Student: The target is a Halobacterial output domain-containing protein from Halolamina, and the binder is an 87-residue minibinder.

Target sequence: MDTYTLVVRETSTHEGVDVDVIGEDGLIETTTQLTYSDYNVAPERDDDRPDRIEEEFTVDASSIDLQLERDGRTFAFQAIADGEVAARIEVADSDWDLRD

Starting design: GPLALIIPFRKGRAPLRFVFFRDRGRVFVVITAKGVRAEDLDEIREALRAAGIALRLEPRPSEPLTEEDIESARRLVRDVLRRVFGR

Predicted structure:
Amino acid sequence: MDTYTLVVRETSTHEGVDVDVIGEDGLIETTTQLTYSDYNVAPERDDDRPDRIEEEFTVDASSIDLQLERDGRTFAFQAIADGEVAARIEVADSDWDLRD
Amino acid sequence: GPLALIIPFRKGRAPLRFVFFRDRGRVFVVITAKGVRAEDLDEIREALRAAGIALRLEPRPSEPLTEEDIESARRLVRDVLRRVFGR
């Protein structure tokens, strides 16, 4: 059993979010990035700072993967442990002031 | 097709791997960075972002990398290794 954290955090350029799974030892398990323009959205103001969102999970797994989904006006970020959802963060466009 | 650059990150263990590909006129990268310090990955991502290269979860090429893309990717990875890991 190991504890990981799913982390969603806006990039330094405010063009999207970094999505990481990080172990308790501070080491990366897996990583990716979501770019807002790939989904035809943009933040309303560049000087806003989006929240860092974290979700801890504890699993006994051989592999951990990431899944990113866009459903309607919501992004979903999932940590997948041996094929099962172990953590899920959902962010609505309105939560981060994103508009078409 | 895609360009895979594989760097031995630790002796006898999972390497740091970059898979560069071109899709719809833009260059992307898939990074396998298991075991890299989160702080070091932040520096790697900053360098990639400064070069206009975005991360993806899996390779999805729609066109081949150009010779310039390949040369730039190799140079970028070399610079990243030197700056982040002291190589």

How does this design sit on the target?

Tutor: All structures and binding changes here are computed predictions, not measurements. The backbone of binder Gly35 and Val36 hydrogen-bonds to that of target Ile28, while binder Lys34 forms a salt bridge with target Glu29. The binder's first helix rests Leu41 against target Ile28 and Thr31 and pairs Arg45 with target Asp18 and Asp20. In the following binder loop, Leu55 and Leu57 lie against target Thr32, and Arg56 pairs with target Asp38. Each step makes substitutions in the working design, meaning the best binder so far.

Student: Do R45E and L55I together sacrifice predicted binding strength?

Tutor: Yes, a great deal of it. Binder Arg45 has two salt bridges, to target Asp18 and Asp20, and a hydrogen bond to target Thr31, whereas the variant cannot be placed reliably. Glutamate would probably repel those acids, though the change at binder Leu55 may contribute.

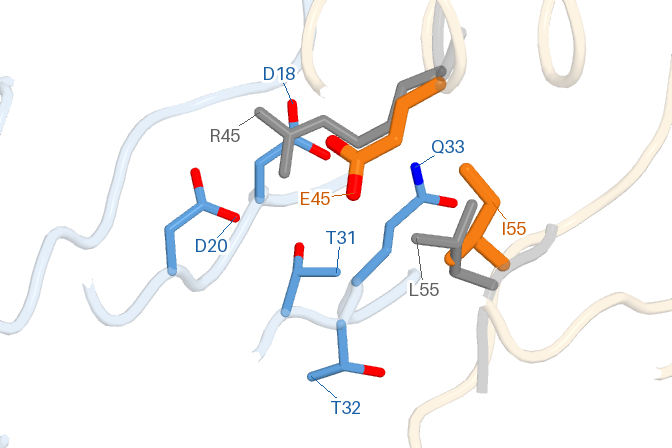
R45E and L55I laid onto the earlier pose near target Asp18, Asp20 and Thr32, with old side chains gray, new ones orange and target residues blue. Each close-up shows one of several predicted models, with close polar atoms joined by dashes; a bond that most other predictions lack is treated as absent in the text.

Student: In short, what is the expected effect of R26K with R45D?

Tutor: They are expected to diminish binding greatly. No dependable pose emerges. Binder Arg26 has no steady target contact to lose, so the likelier cause is aspartate at 45, another negative charge facing the target's acidic pair.

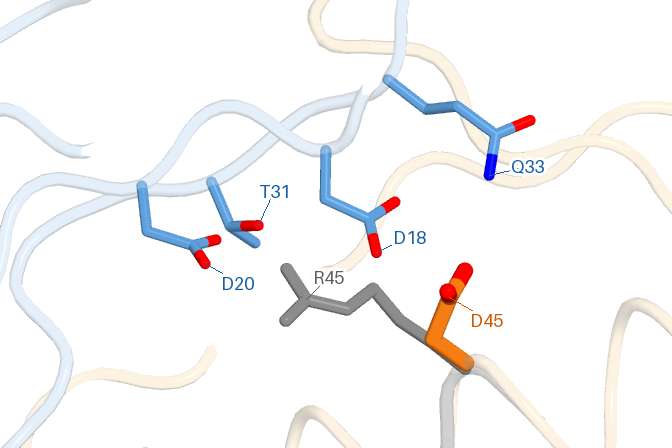
R45D laid onto the earlier pose, beside target Asp18, Asp20 and Thr31.

Student: Which direction does binding move with R37W and R45H?

Tutor: Sharply downward, in the prediction. Binder Arg37 normally leans on target Leu27, but this variant's placement is too uncertain to assign contacts. Histidine is shorter than arginine and mostly neutral, so it probably cannot replace the salt bridges at 45. The bulky tryptophan may also matter.

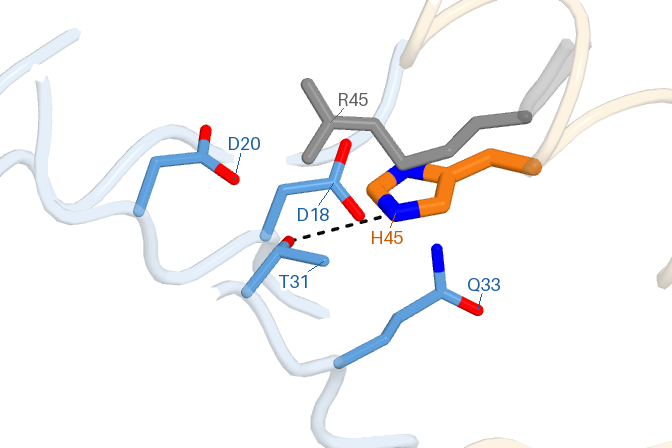
R45H near target Asp18, Asp20 and Thr31.

Student: Does binding rise after R37P?

Tutor: No, predicted binding stays about flat. Proline touches target Leu27 as arginine does, and the backbone of binder Leu55 gains a hydrogen bond to target Gln33. Position 37 apparently needs no positive charge. The working design is still the starting one.

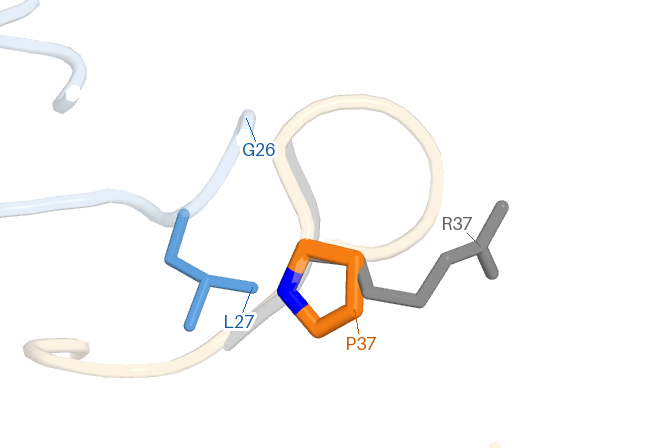
R37P beside target Gly26 and Leu27.

Student: Would V36A, R37G and R49K be worth keeping?

Tutor: No, predicted binding declines steeply. In the working design, binder Val36 bonds to the backbone of target Ile28, binder Arg37 covers target Leu27, and binder Arg49 meets target Thr11 and Thr13. The variant has no trustworthy pose. Trimming two neighbouring side chains may loosen the strand's end, but no single substitution can be blamed.

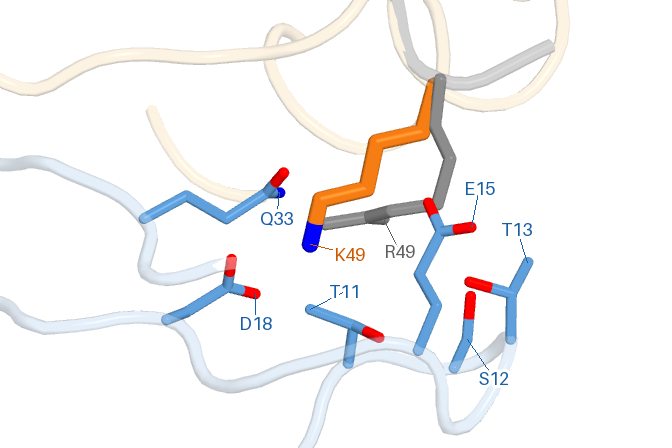
R49K laid onto the earlier pose, near target Thr11, Thr13 and Asp18.

Student: Does L55E sacrifice binding strength?

Tutor: No, modelled strength is roughly preserved. Glutamate keeps leucine's contact with target Thr32 and adds packing and a backbone hydrogen bond to target Gln33. It also brings negative charge near target Asp18, which may offset those gains. It is not carried forward.

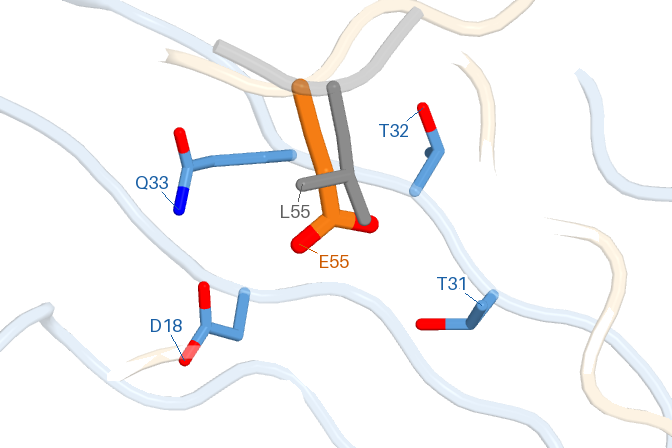
L55E near target Asp18, Thr32 and Gln33.

Student: What effect is expected from V36D with R56K?

Tutor: Much weaker binding is expected. With no reliable pose, neither the backbone bond from binder 36 to target Ile28 nor the salt bridge from binder 56 to target Asp38 can be traced. Lysine keeps its position's charge, whereas aspartate suits strands poorly and adds an acid near an acidic surface. That makes V36D a suspect, though it is not isolated.

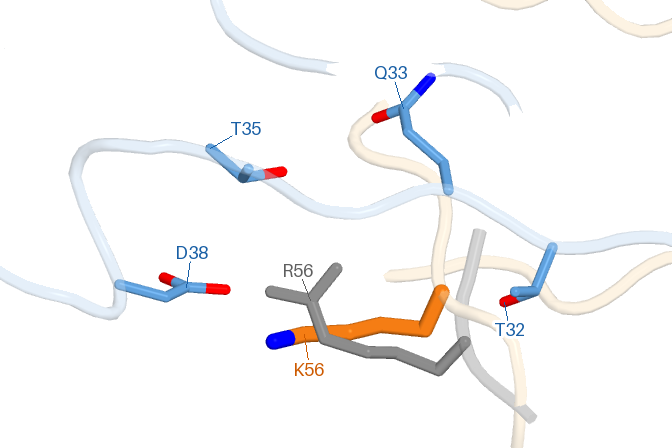
R56K laid onto the earlier pose, near target Thr35 and Asp38.

Student: Which way does binding move with P15E?

Tutor: Strongly upward in the prediction, and this becomes the working design. Neither residue at binder 15 steadily touches the target, so direct contacts do not explain it. The position lies in the binder's second strand, where replacing proline restores a backbone hydrogen-bond donor and may steady the sheet. Elsewhere, binder Val36 gains packing against target Ile28, and binder Ala38 against target Ile22.

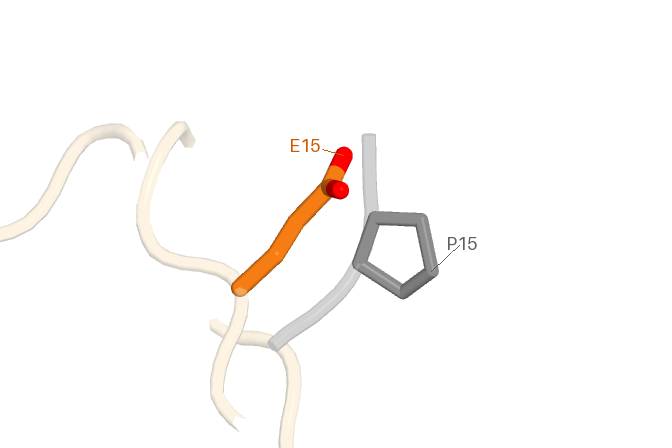
P15E, with no target residue close enough to be drawn.

Student: Determine whether binding rises after I31Y and K34F.

Tutor: No, it is predicted to fall. In the binder's third strand, Ile31 only grazes target Thr31 and Gln33, while tyrosine packs against both and hydrogen-bonds to the latter. Phenylalanine at 34 still touches target Glu29 but cannot form lysine's salt bridge, and the binder loop loses some packing. These losses may outweigh the added contacts.

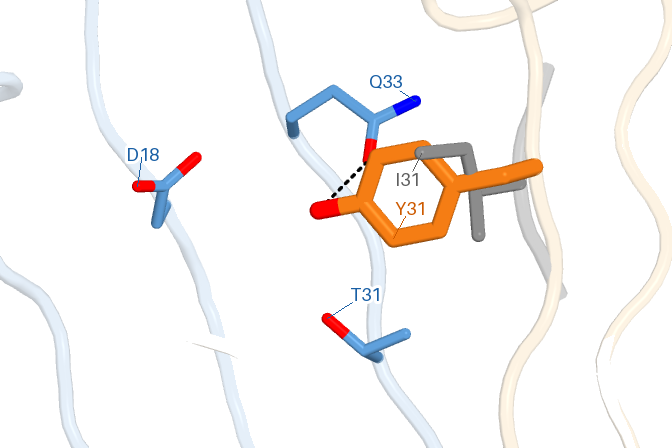
I31Y near target Asp18, Thr31 and Gln33.

Student: If I31M and R49L were adopted, would they be worth keeping?

Tutor: Yes, predicted binding improves, and both enter the working design. Binder Met31 gains a backbone hydrogen bond to target Gln33. Binder Arg49, which by now touches target Thr11 and pairs with target Asp18, gives way to a leucine resting on target Thr13. That salt bridge seems dispensable, although the credit cannot be divided between the substitutions.

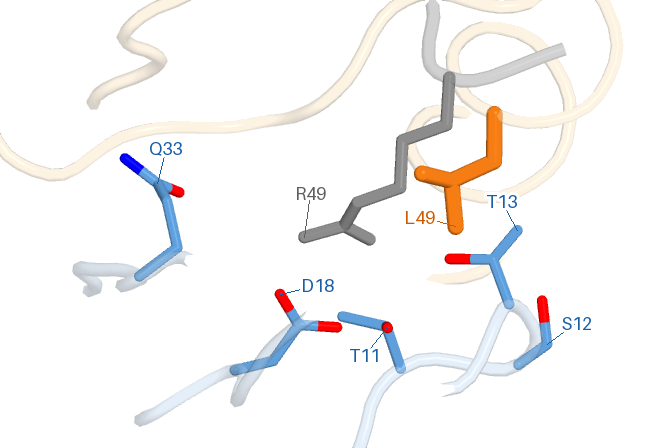
R49L near target Thr11, Thr13 and Asp18.

Student: Do R13M and L55I cost binding strength?

Tutor: Yes, predicted strength drops. Binder Arg13 reaches target Leu27 from a loop, and methionine loses that contact. Isoleucine at 55 stays against target Gln33 and adds a backbone bond to target Thr35, but binder Met31, Arg56 and Leu57 all lose backbone bonds to target Gln33. Isoleucine's branching near the backbone may shift the loop, though either substitution could be responsible.

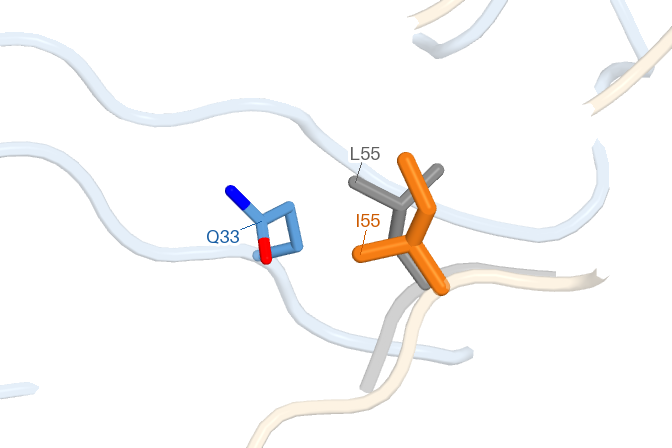
L55I beside target Gln33.

Student: Briefly, what should A38G, E46K and L49I do to binding?

Tutor: They are expected to diminish it greatly. All lie in the binder's first helix. Glycine keeps the backbone bond to target Gly26 but loses alanine's packing against target Ile22. Lysine loses glutamate's hydrogen bond to target Ser12, and isoleucine only brushes target Thr13. The helix plausibly loosens at several points together.

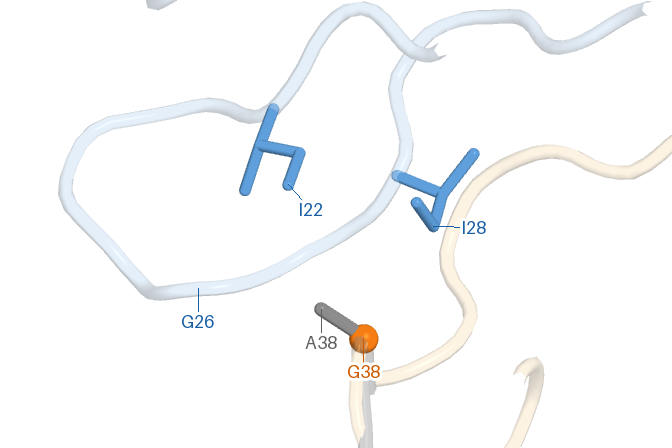
A38G near target Ile22, Gly26 and Ile28.

Student: In which direction does R45N move binding?

Tutor: Far downward, by the prediction. Asparagine hardly reaches target Asp18 and Gln33, and arginine's salt bridges to target Asp18 and Asp20 vanish, along with its hydrogen bond to target Thr31. This step isolates position 45. Its apparent need for a long, positive side chain also fits the glutamate, aspartate and histidine variants.

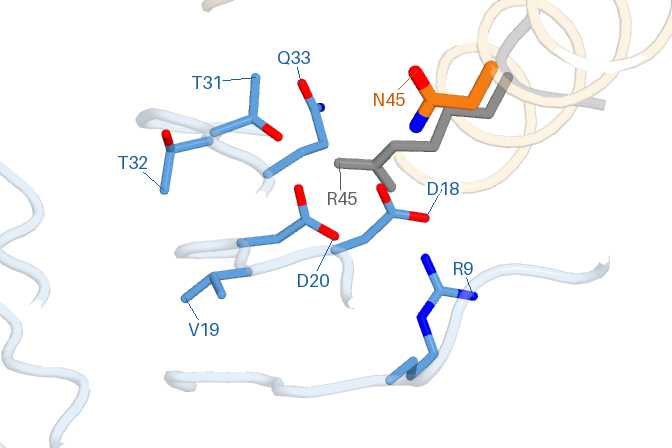
R45N near target Asp18, Asp20, Thr31 and Gln33.

Student: Does binding rise after E15P, F28Y and V29A?

Tutor: No, modelled binding falls a long way. Binder Tyr28 gains a hydrogen bond to target Asp38 that phenylalanine cannot make, while binder positions 15 and 29 have no steady target contact before or after. Binder Met31 loses its bond to target Gln33, and binder Ala38 leaves target Ile22. Restoring proline and shrinking valine may unsettle the supporting sheet.

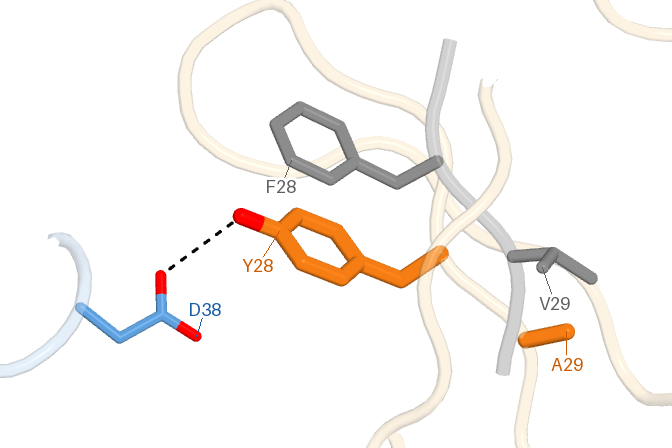
F28Y and V29A, with target Asp38.

Student: Would E46P with R56T be worth adopting?

Tutor: No, computed binding declines greatly. Proline loses glutamate's hydrogen bond to target Ser12 and may distort the helix. Binder Arg56 offers a backbone bond to target Gln33, packing against target Thr35 and a salt bridge with target Asp38, whereas threonine only hydrogen-bonds to that aspartate. Either change could be costly.

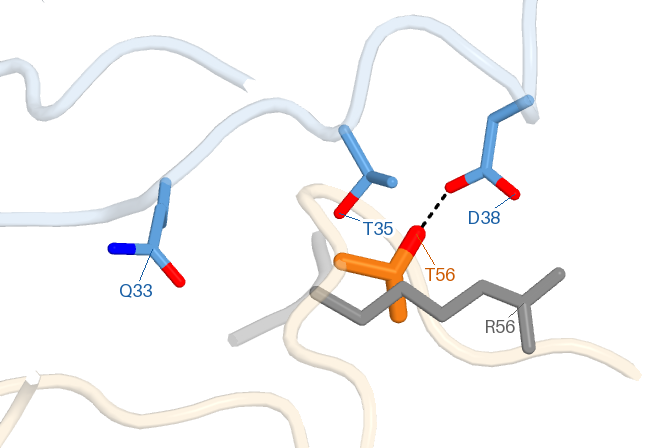
R56T near target Gln33, Thr35 and Asp38.

Student: Do E39P, L49Y and L55A sacrifice binding strength?

Tutor: No, predicted strength improves, and all three join the working design. Binder Tyr49 keeps leucine's contact with target Thr13, extends to target Thr11 and hydrogen-bonds to target Asp18. Alanine at 55 still touches target Gln33. Position 39 makes no steady contact either way and sits at the helix's start, where proline is often tolerated. Tyrosine's ring and hydroxyl plausibly explain the gain, but it is not tested alone.

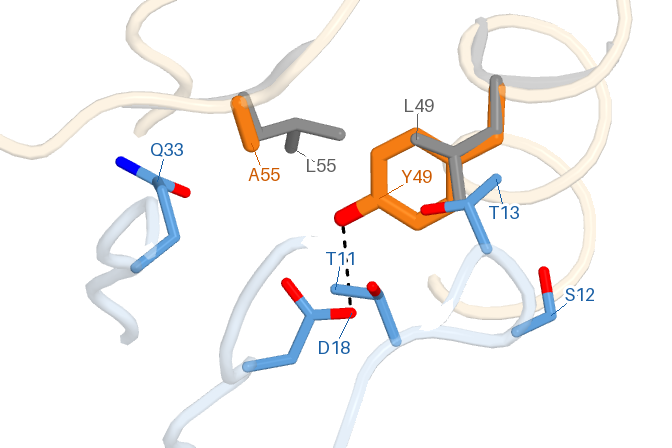
L49Y and L55A near target Thr11, Thr13, Asp18 and Gln33.

Student: What is the expected effect of M31S with R37E?

Tutor: Binding is expected to weaken greatly. Serine loses Met31's backbone bond to target Gln33, glutamate loses Arg37's contact with target Leu27, and binder Lys34 parts from target Glu29. Since proline is tolerated at 37 in an earlier step, the added acid or the smaller side chain at 31 seems a likelier cause than the missing positive charge.

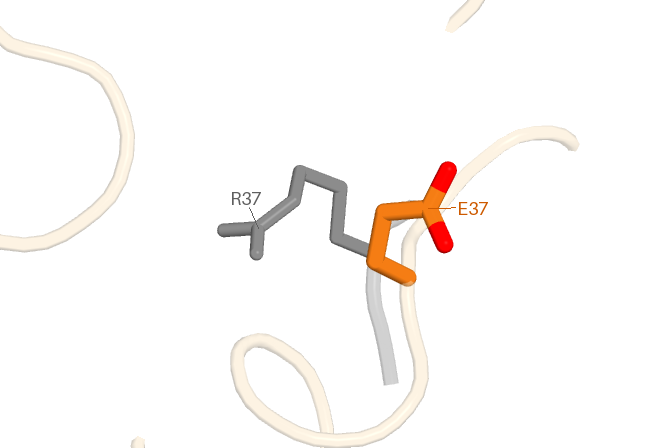
R37E, with the old binder laid onto the new pose and no target residue close enough to be drawn.

Student: Where does binding move with K34H?

Tutor: Nowhere much; the prediction stays about flat. Histidine gives up lysine's salt bridge with target Glu29 but still rests against that residue and hydrogen-bonds to its backbone, which may compensate. The working design keeps lysine.

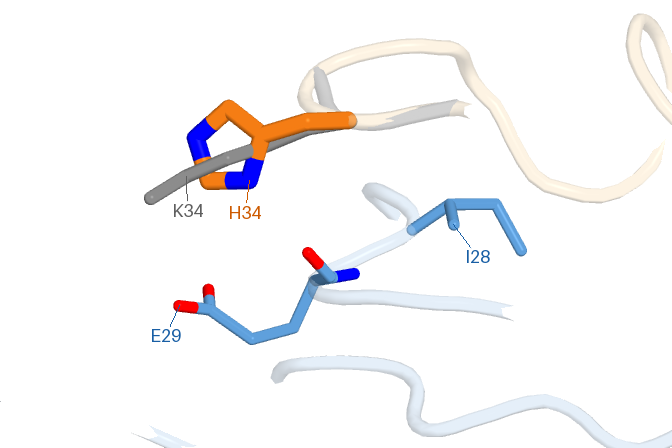
K34H beside target Ile28 and Glu29.

Student: Which design ranks best overall?

Tutor: The one carrying P15E, I31M, E39P, R49Y and L55A relative to the start. Its predicted binding is far better than the starting design's, and its interface is modelled with confidence.

Final design: GPLALIIPFRKGRAELRFVFFRDRGRVFVVMTAKGVRAPDLDEIREALYAAGIAARLEPRPSEPLTEEDIESARRLVRDVLRRVFGR

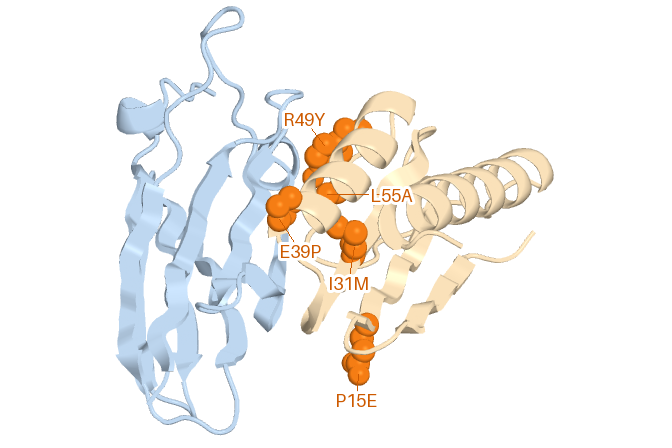
The whole final complex, with the target pale blue, the binder pale orange and side chains that differ from the start as orange spheres.

Student: What does this target want from a binder?

Tutor: The predictions favor a helix that presents arginine at 45 to target Asp18 and Asp20. Around it, the best design has small Ala38 against target Ile22, hydrophobic Leu41 against target Ile28 and Thr31, Glu46 bonded to target Ser12, and Tyr49 spanning target Thr11, Thr13 and Asp18.

They also favor backbone hydrogen bonds, from binder 35 and 36 to target Ile28 and from binder Met31, Arg56 and Leu57 to target Gln33, with that arginine reaching target Asp38. Binder position 34 seems to prefer a polar partner for target Glu29. Positions 37 and 55 are more forgiving: arginine or proline serves at the former, and leucine, glutamate or alanine at the latter.

The clearest things to avoid are a short neutral residue at binder 45 and proline in the strand at 15. Combined substitutions also suggest caution with acids at 36, 37 or 45, glycine at 38 and proline at 46.